# Substitutions in a minibinder against a guanylate cyclase domain-containing protein

The target is a guanylate cyclase domain-containing protein from Actinomycetota.

Target sequence: MIEENPYEDRFERTFAFVDLSGFTTFTDRWGDKAAVEVLNDFRFLVRTVASRKGIRIAKWLGDGAMLVAVEPETATEAIMEMLDSLAQSDAPLELRAGLASGPVLLVDGEDYLGHAVNMASRLCDQAEPGQVLATSSMITSLMVNTPSTPIGKHQIKGFKEPIELVRLTRANSV

Starting binder sequence: SKEEAKKILVEMYSELISYAFAANSLKVAYAGDKELEGDFARIRNGLKDAEDIILNILERMSQ

This is the structural model for those sequences.
């Protein structure tokens, strides 16, 4: 007799949470019409980069999004391209993001369950405007276009052990 | 049953992610009102705690 184990069907995925820094303050200052335009531009940017890079938009979160990729470098390149595109525009707000990889369960083709989801969300909450945080453990040698800088161990709510983090940066661009 | 409970917990987890994000947006929206800002932060944190508890329950139920 074999008991069902929900973690038997787990597979490795990388999650990115991204949001507009200061969106609520912007809304208070400039009003709802301006805020809707900024949000629509954000969503268009996320859709465009996701399609180009082949990363999945798992969930829209108001002024943010949850993205999922099979390969960690797909996620880091997509996030940094979003930052690049925003930096080259007249956009009034910056992005911030948090990334983590780990085993997850996919339920009904839609719902991702795993500690990596919680970690990515909490790293996004810790990120400063324009900052992209990731766990050191997800960094690979294939990330030649998204260099990283160690920022030490951090205690993350809900995780027992301190987690080694990095800050991602953009490679040289024209 | 154990299977029914797992199904309920998975659905709760998915909704909690969205609700925690929304609570954080409310916290930021009410930064000028310290009592409301604090209350929305407490809601957000409670929702994130529930996410962690659900994952731990599902791990134990798989043993």
């Amino acid at each position: 007799m074999i008991e069902e184990n929900p973690y038997e069907d787990r597979f490795e995925r990388t999650f990115a949470f991204v949001d507009l820094s200061g969106f609520t303050t912007f809304t208070d200052r400039w009003g709802d019409k301006a805020a809707v335009e900024v949000l629509n531009d954000f969503r268009f940017l996320v859709r465009t980069v996701a399609s180009r890079k082949g990363i999945r938009i798992a969930k829209w979160l108001g002024d943010g999004a949850m993205l999922v990729a099979v390969e960690p470098e797909t996620a880091t390149e997509a996030i940094m391209e979003m930052l690049d595109s925003l930096a080259q525009s007249d956009a009034p707000l910056e992005l911030r993001a948090g990334l983590a990889s780990g085993p997850v369960l996919l339920v009904d083709g839609e719902d991702y369950l795993g500690h990596a989801v919680n970690m990515a969300s909490r790293l996004c909450d810790q990120a400063e405007p324009g900052q992209v945080l990731a766990t050191s453990s997800m960094i690979t040698s294939l990330m030649v276009n998204t260099p990283s800088t160690p920022i030490g161990k951090h205690q993350i709510k809900g995780f027992k052990e301190p987690i080694e983090l990095v800050r991602l940066t953009r490679a040289n661009s024209v | 049953s154990k299977e029914e409970a797992k199904k309920i917990l998975v659905e709760m987890y998915s909704e909690l992610i969205s609700y925690a994000f929304a609570a954080n947006s409310l916290k930021v929206a009410y930064a000028g009102d310290k009592e409301l800002e604090g209350d929305f932060a407490r809601i957000r944190n409670g929702l994130k705690d529930a996410e962690d508890i659900i994952l731990n329950i599902l791990e134990r139920m798989s043993q």

None of these binders has been made or tested; all structures and binding outcomes are computed predictions.

## Y13N/F21K

On the binder's first helix, Y13 rests against target L113 and hydrogen-bonds to target N118, while F21 lies against target D19, L61, D63 and G64. Is Y13N/F21K predicted to bind more poorly than the starting design?

Yes, it is a poorer binder in the prediction, with no reliable pose. Losing two aromatic surfaces may be the cause, but their effects cannot be separated. The starting sequence remains the working design.

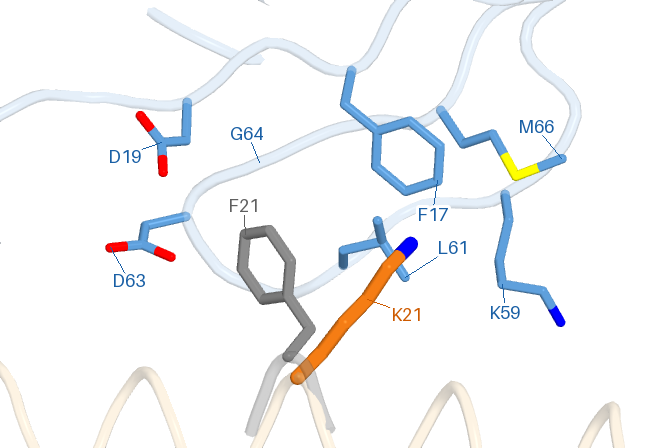
F21K, overlaid on the earlier pose near target D19, L61 and D63, with the old side chain gray, the new one orange and target residues blue. Here and below, any dashes link polar atoms that lie close in one sampled model; the description keeps to bonds found in a majority of the models.

## D49Y

D49, on the binder's second helix, forms a salt bridge with target K157. How does D49Y change predicted affinity?

It probably lowers it, and the candidate cannot be placed with confidence. Tyrosine has no negative charge to offer the lysine, which may explain the loss. D49 stays.

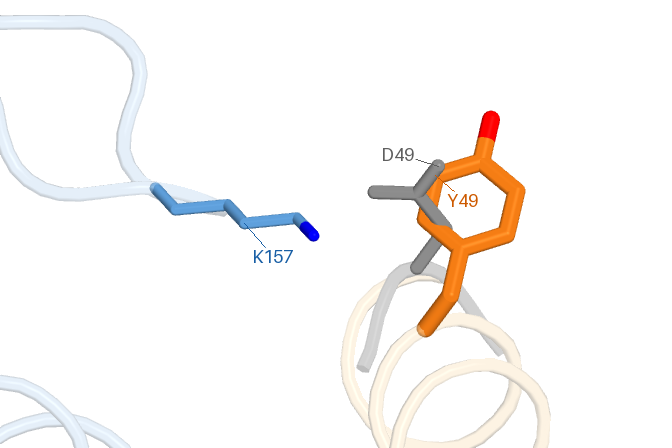
D49Y beside target K157.

## S25E/A29E

In the first helix, binder S25 hydrogen-bonds to target D63, and binder A29 touches target T24. In what direction, if any, would S25E/A29E move modelled binding?

Modelled binding stays about level. The pose shifts, with E25 bonding to the backbone of target G62 and E29 finding no lasting partner. Gains and losses across the interface may cancel, and neither substitution is kept.

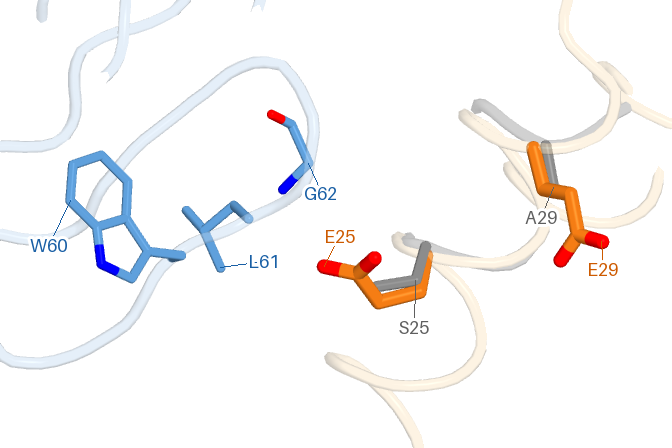
S25E/A29E near target W60, L61 and G62, with the old binder overlaid on the new pose.

## R60E

R60, late in the binder's second helix, has no stable contact with the target. How does R60E compare with the working design in predicted affinity?

It is predicted to outperform it and becomes the working design. E60 has no stable partner either, but the pose shifts: binder Y13 and N24 bond to the backbones of target Y112 and L61, respectively, while some other contacts disappear. A longer-range charge effect is possible, though the contacts do not explain the gain.

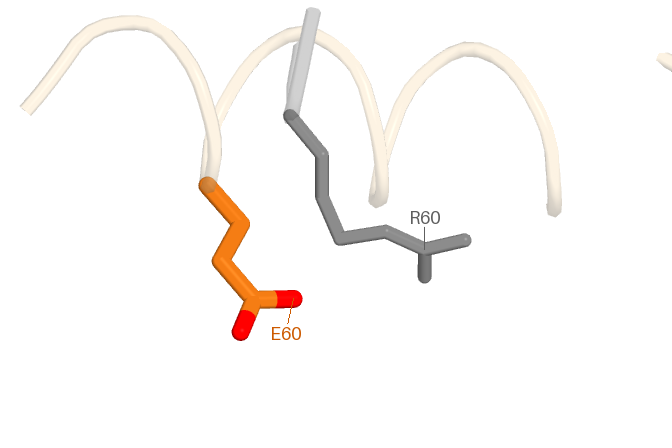
R60E, with no target residue near enough to draw.

## A31L/L55H

A31, in the binder's loop, touches target F23 and T27. L55, in its second helix, covers target L113, G114 and H115. What is the expected consequence of A31L/L55H?

Predicted binding is greatly reduced, and no dependable pose emerges. Leucine may crowd the loop contact, or polar histidine may be a poor replacement for L55. Either could be responsible, and both are dropped.

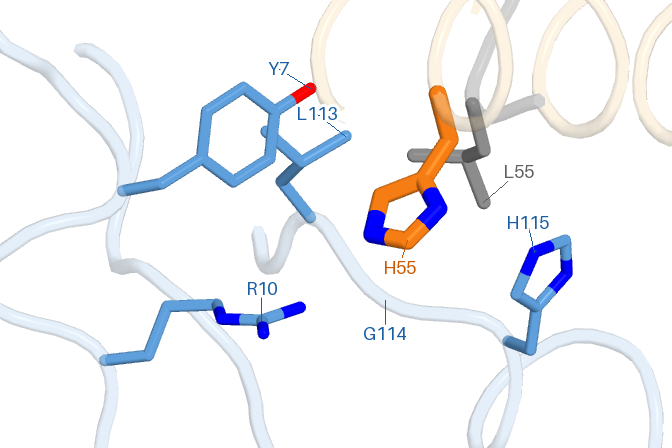
L55H near target L113, G114 and H115.

## V10L/D52Y

Binder V10 nestles against target V107 and L113. Binder D52 hydrogen-bonds to target N118 and forms a salt bridge with target R122. Should we expect V10L/D52Y to bind worse than the working design?

Yes, it is predicted to bind far worse and is set aside. Its placement is uncertain. Extra bulk at either site or the lost charge pair could be responsible.

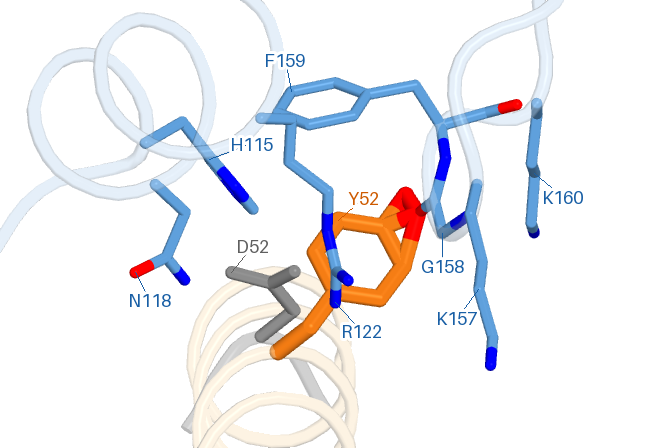
D52Y near target N118, R122 and K157.

## N45D

N45, on the binder's second helix, only grazes target D125. Is N45D predicted to be a poorer binder than the working design?

Yes, predicted binding is poorer, so N45 stays. The binder shifts, and D45 just brushes target K157. A new negative charge near target D125 may disfavor the previous pose, although such light contacts are thin evidence.

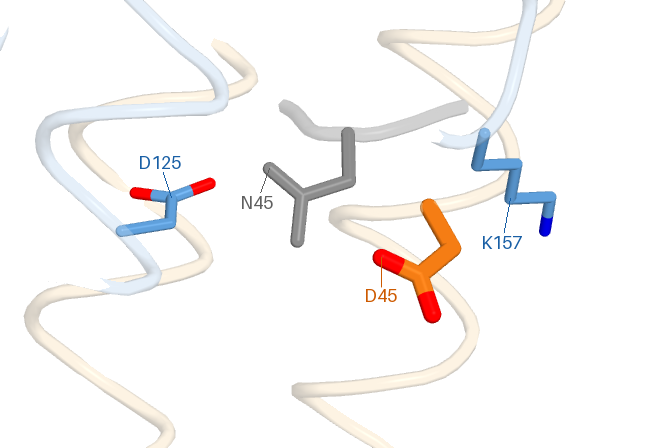
N45D with target D125 and K157.

## E37K

E37, early in the binder's second helix, leans on target T24 and hydrogen-bonds to it. How does E37K change computed affinity?

It probably lowers it, and the candidate is dropped. K37 keeps both interactions with target T24, so the local contacts do not explain the result. The charge reversal may matter over a longer distance.

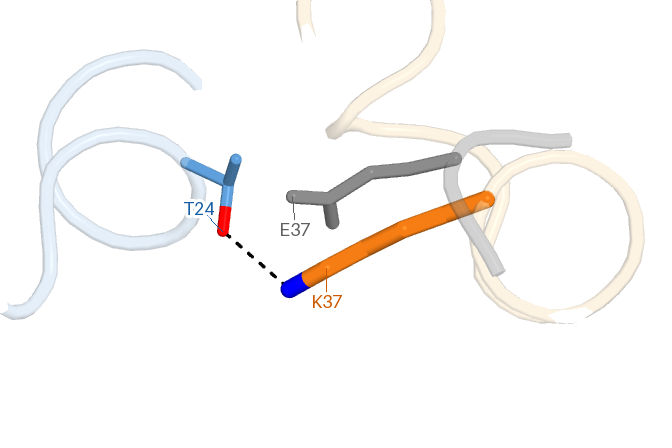
E37K beside target T24.

## V10Q

V10, in the binder's first helix, meets the nonpolar target residues V107 and L113. Which way, if at all, would V10Q move predicted binding?

Sharply downward in the prediction, so V10 stays. Q10 makes only glancing contact with target L113. A polar amide probably suits this hydrophobic patch much less than compact valine does.

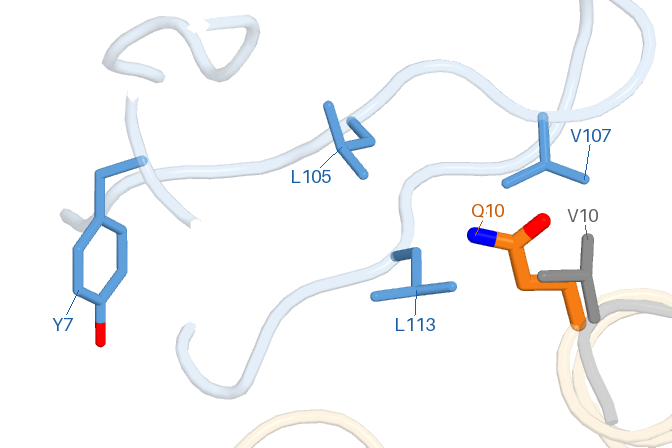
V10Q near target Y7, L105, V107 and L113.

## K48D

K48, in the binder's second helix, lies against target N118 and hydrogen-bonds to it, while its backbone bonds to target N118 and R122. How does K48D compare with the working design in modelled affinity?

It comes out ahead in the prediction and is carried forward with R60E. In a shifted pose, D48 keeps the backbone bond to target R122, adds a salt bridge to it and touches target K157. Removing a positive charge from beside these two basic residues probably helps.

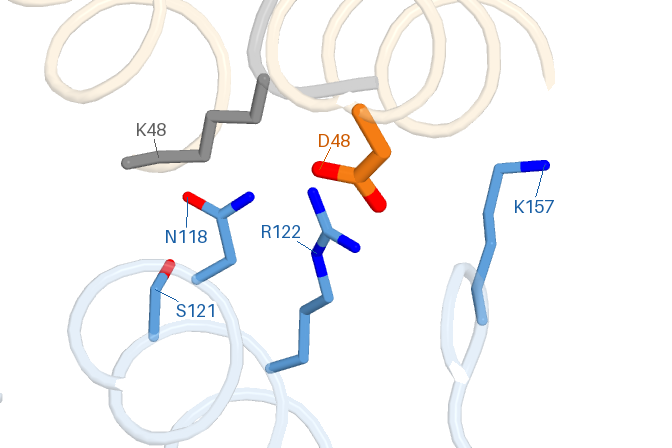
K48D among target N118, S121, R122 and K157.

## N45D/D48N

Binder N45 now touches target K157, while binder D48 sits against that lysine and pairs with target R122. What does N45D/D48N do to predicted binding?

Predicted binding is enhanced, and both substitutions join the working design. D45 still touches target K157, and N48 keeps the packing and backbone bond without the salt bridge. Moving the negative charge one helical turn may suit this basic patch. N45D alone fares worse when the binder has K48, so context may matter, but neither substitution can take sole credit.

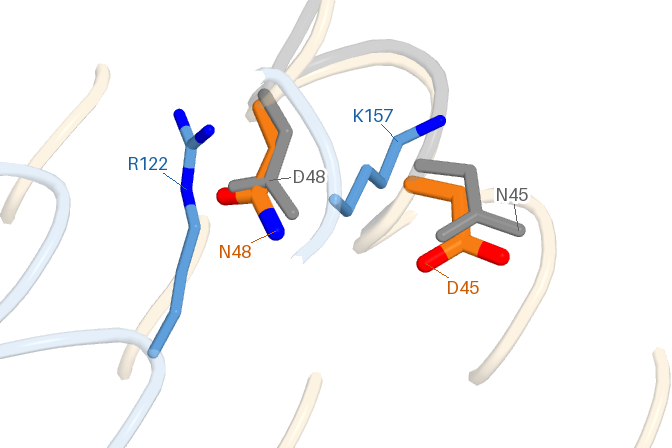
N45D/D48N beside target R122 and K157.

## S18L

S18, on the binder's first helix, hydrogen-bonds to target K59. Is S18L expected to bind worse than the working design?

Yes, the prediction is far worse, and S18 stays. L18 reaches target L61 but cannot replace the hydrogen bond, and binder S14 also loses its bonds to target K59. The larger, nonpolar side chain appears to disrupt a small polar network.

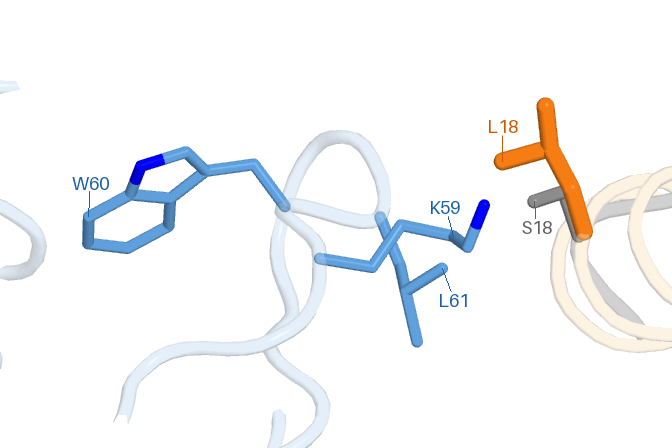
S18L near target K59, W60 and L61.

## N24I

N24, on the binder's first helix, rests against target D125 and hydrogen-bonds to it. Is N24I a poorer binder in the prediction?

Yes, it is predicted to be much poorer and is discarded. No trustworthy pose is found. Isoleucine's side chain cannot donate a hydrogen bond, so it may leave the target's carboxylate without a partner.

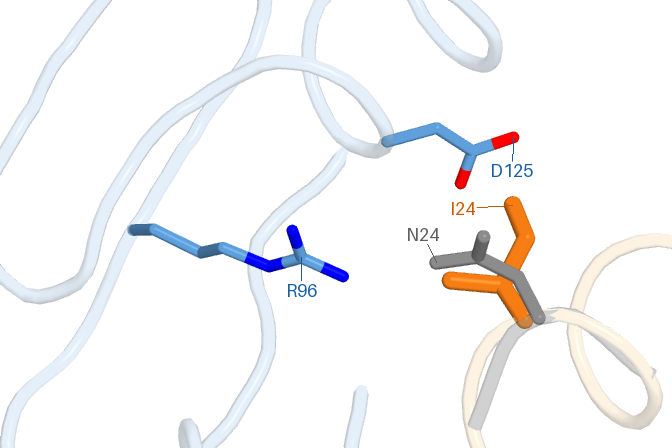
N24I, overlaid on the earlier pose near target R96 and D125.

## F21R

Binder F21 lies against target D19, L61, D63 and G64. How does F21R change predicted affinity?

It probably leaves it unchanged, and F21 is retained. R21 forms salt bridges with target D19 and D125, hydrogen-bonds to target S121 and touches target F17 and C124. These gains may be offset by repulsion from nearby target R96 and the cost of stripping water from a charged group.

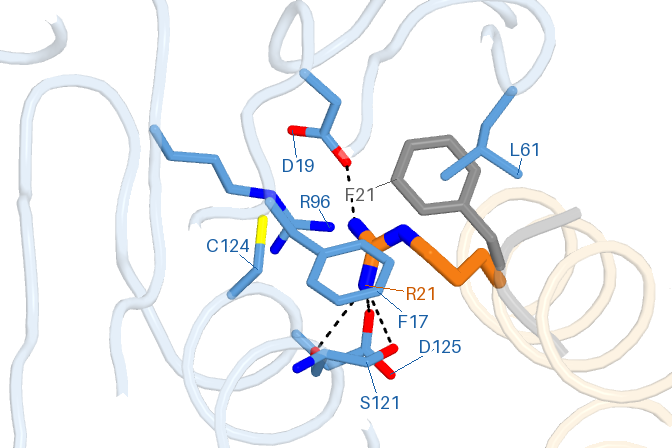
F21R among target F17, D19, R96, S121 and D125.

## R44Q

R44, in the binder's second helix, scarcely reaches target D125. In what direction, if any, would R44Q move computed binding?

Computed binding stays about where it is, so R44 remains. Q44 hydrogen-bonds to target D125, while binder N24 switches its bond from that residue to target R96. This looks like an exchange of partners with little net benefit.

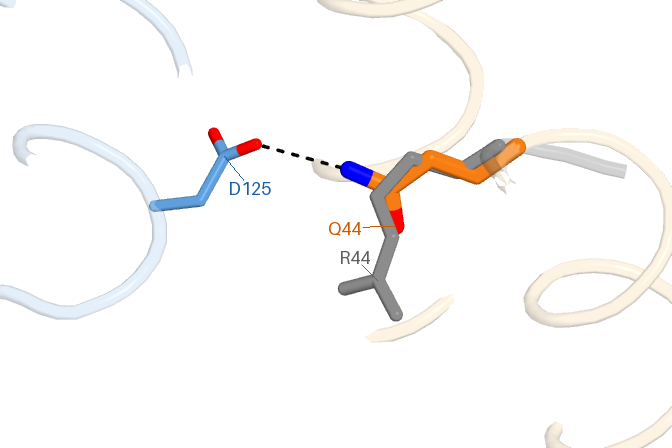
R44Q beside target D125.

## D52L

D52, in the binder's second helix, holds target N118 by a hydrogen bond and target R122 by a salt bridge. How does D52L compare with the working design in predicted affinity?

It is predicted to fall short and is not kept. L52 settles against target N118 and G158, but this packing probably cannot repay the lost polar interactions.

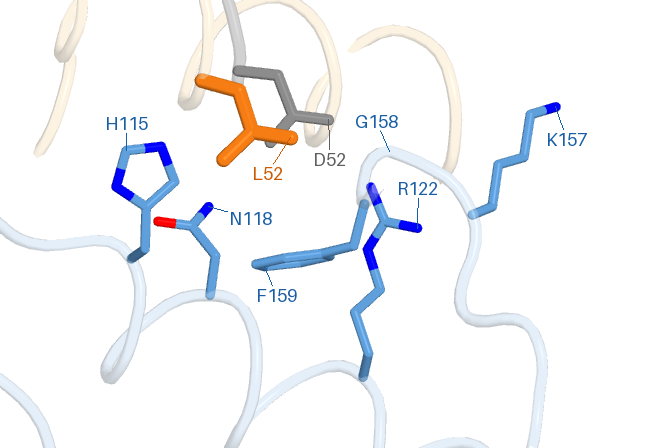
D52L near target N118, R122 and G158.

## N45D/K48N/R60E

The best design overall carries these three substitutions and is predicted to bind far better than the start, with a confidently modelled interface.

Final binder sequence: SKEEAKKILVEMYSELISYAFAANSLKVAYAGDKELEGDFARIRDGLNDAEDIILNILEEMSQ

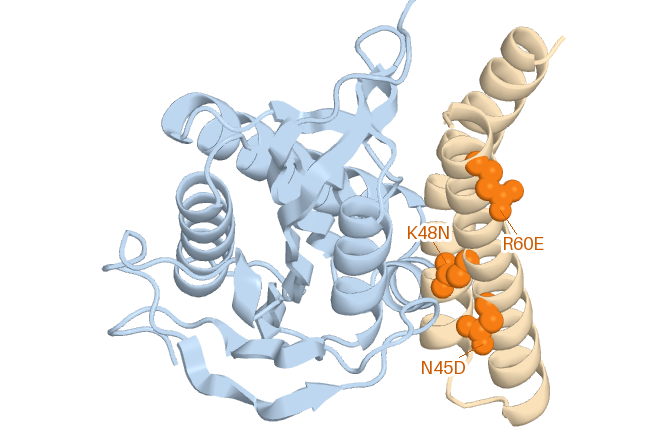
The final complex, with the target pale blue, the binder pale orange and the N45D/K48N/R60E side chains as orange spheres.

## What this target wants from a binder

On the first helix, the predictions favor compact, nonpolar V10 against target V107 and L113, small hydroxyl side chains at positions 14 and 18 for target K59, and a hydrogen-bond donor at 24 for target D125. Position 21 accepts phenylalanine or arginine. Binder Y13 and, on the second helix, L55 also cover target L113, although neither is substituted alone.

Along the second helix, the predictions favor acidic or neutral polar side chains facing target R122 and K157: binder D49 and D52 for salt bridges, and D45 together with N48. They also prefer glutamate to the basic alternatives at binder positions 37 and 60, for reasons the contacts leave open.

The predictions argue against lysine at 48 and against trading the acids at 49 or 52 for bulky uncharged residues. The largest predicted losses from single substitutions come from mismatched polarity: glutamine at hydrophobic position 10, or a nonpolar side chain at hydrogen-bonding position 18 or 24.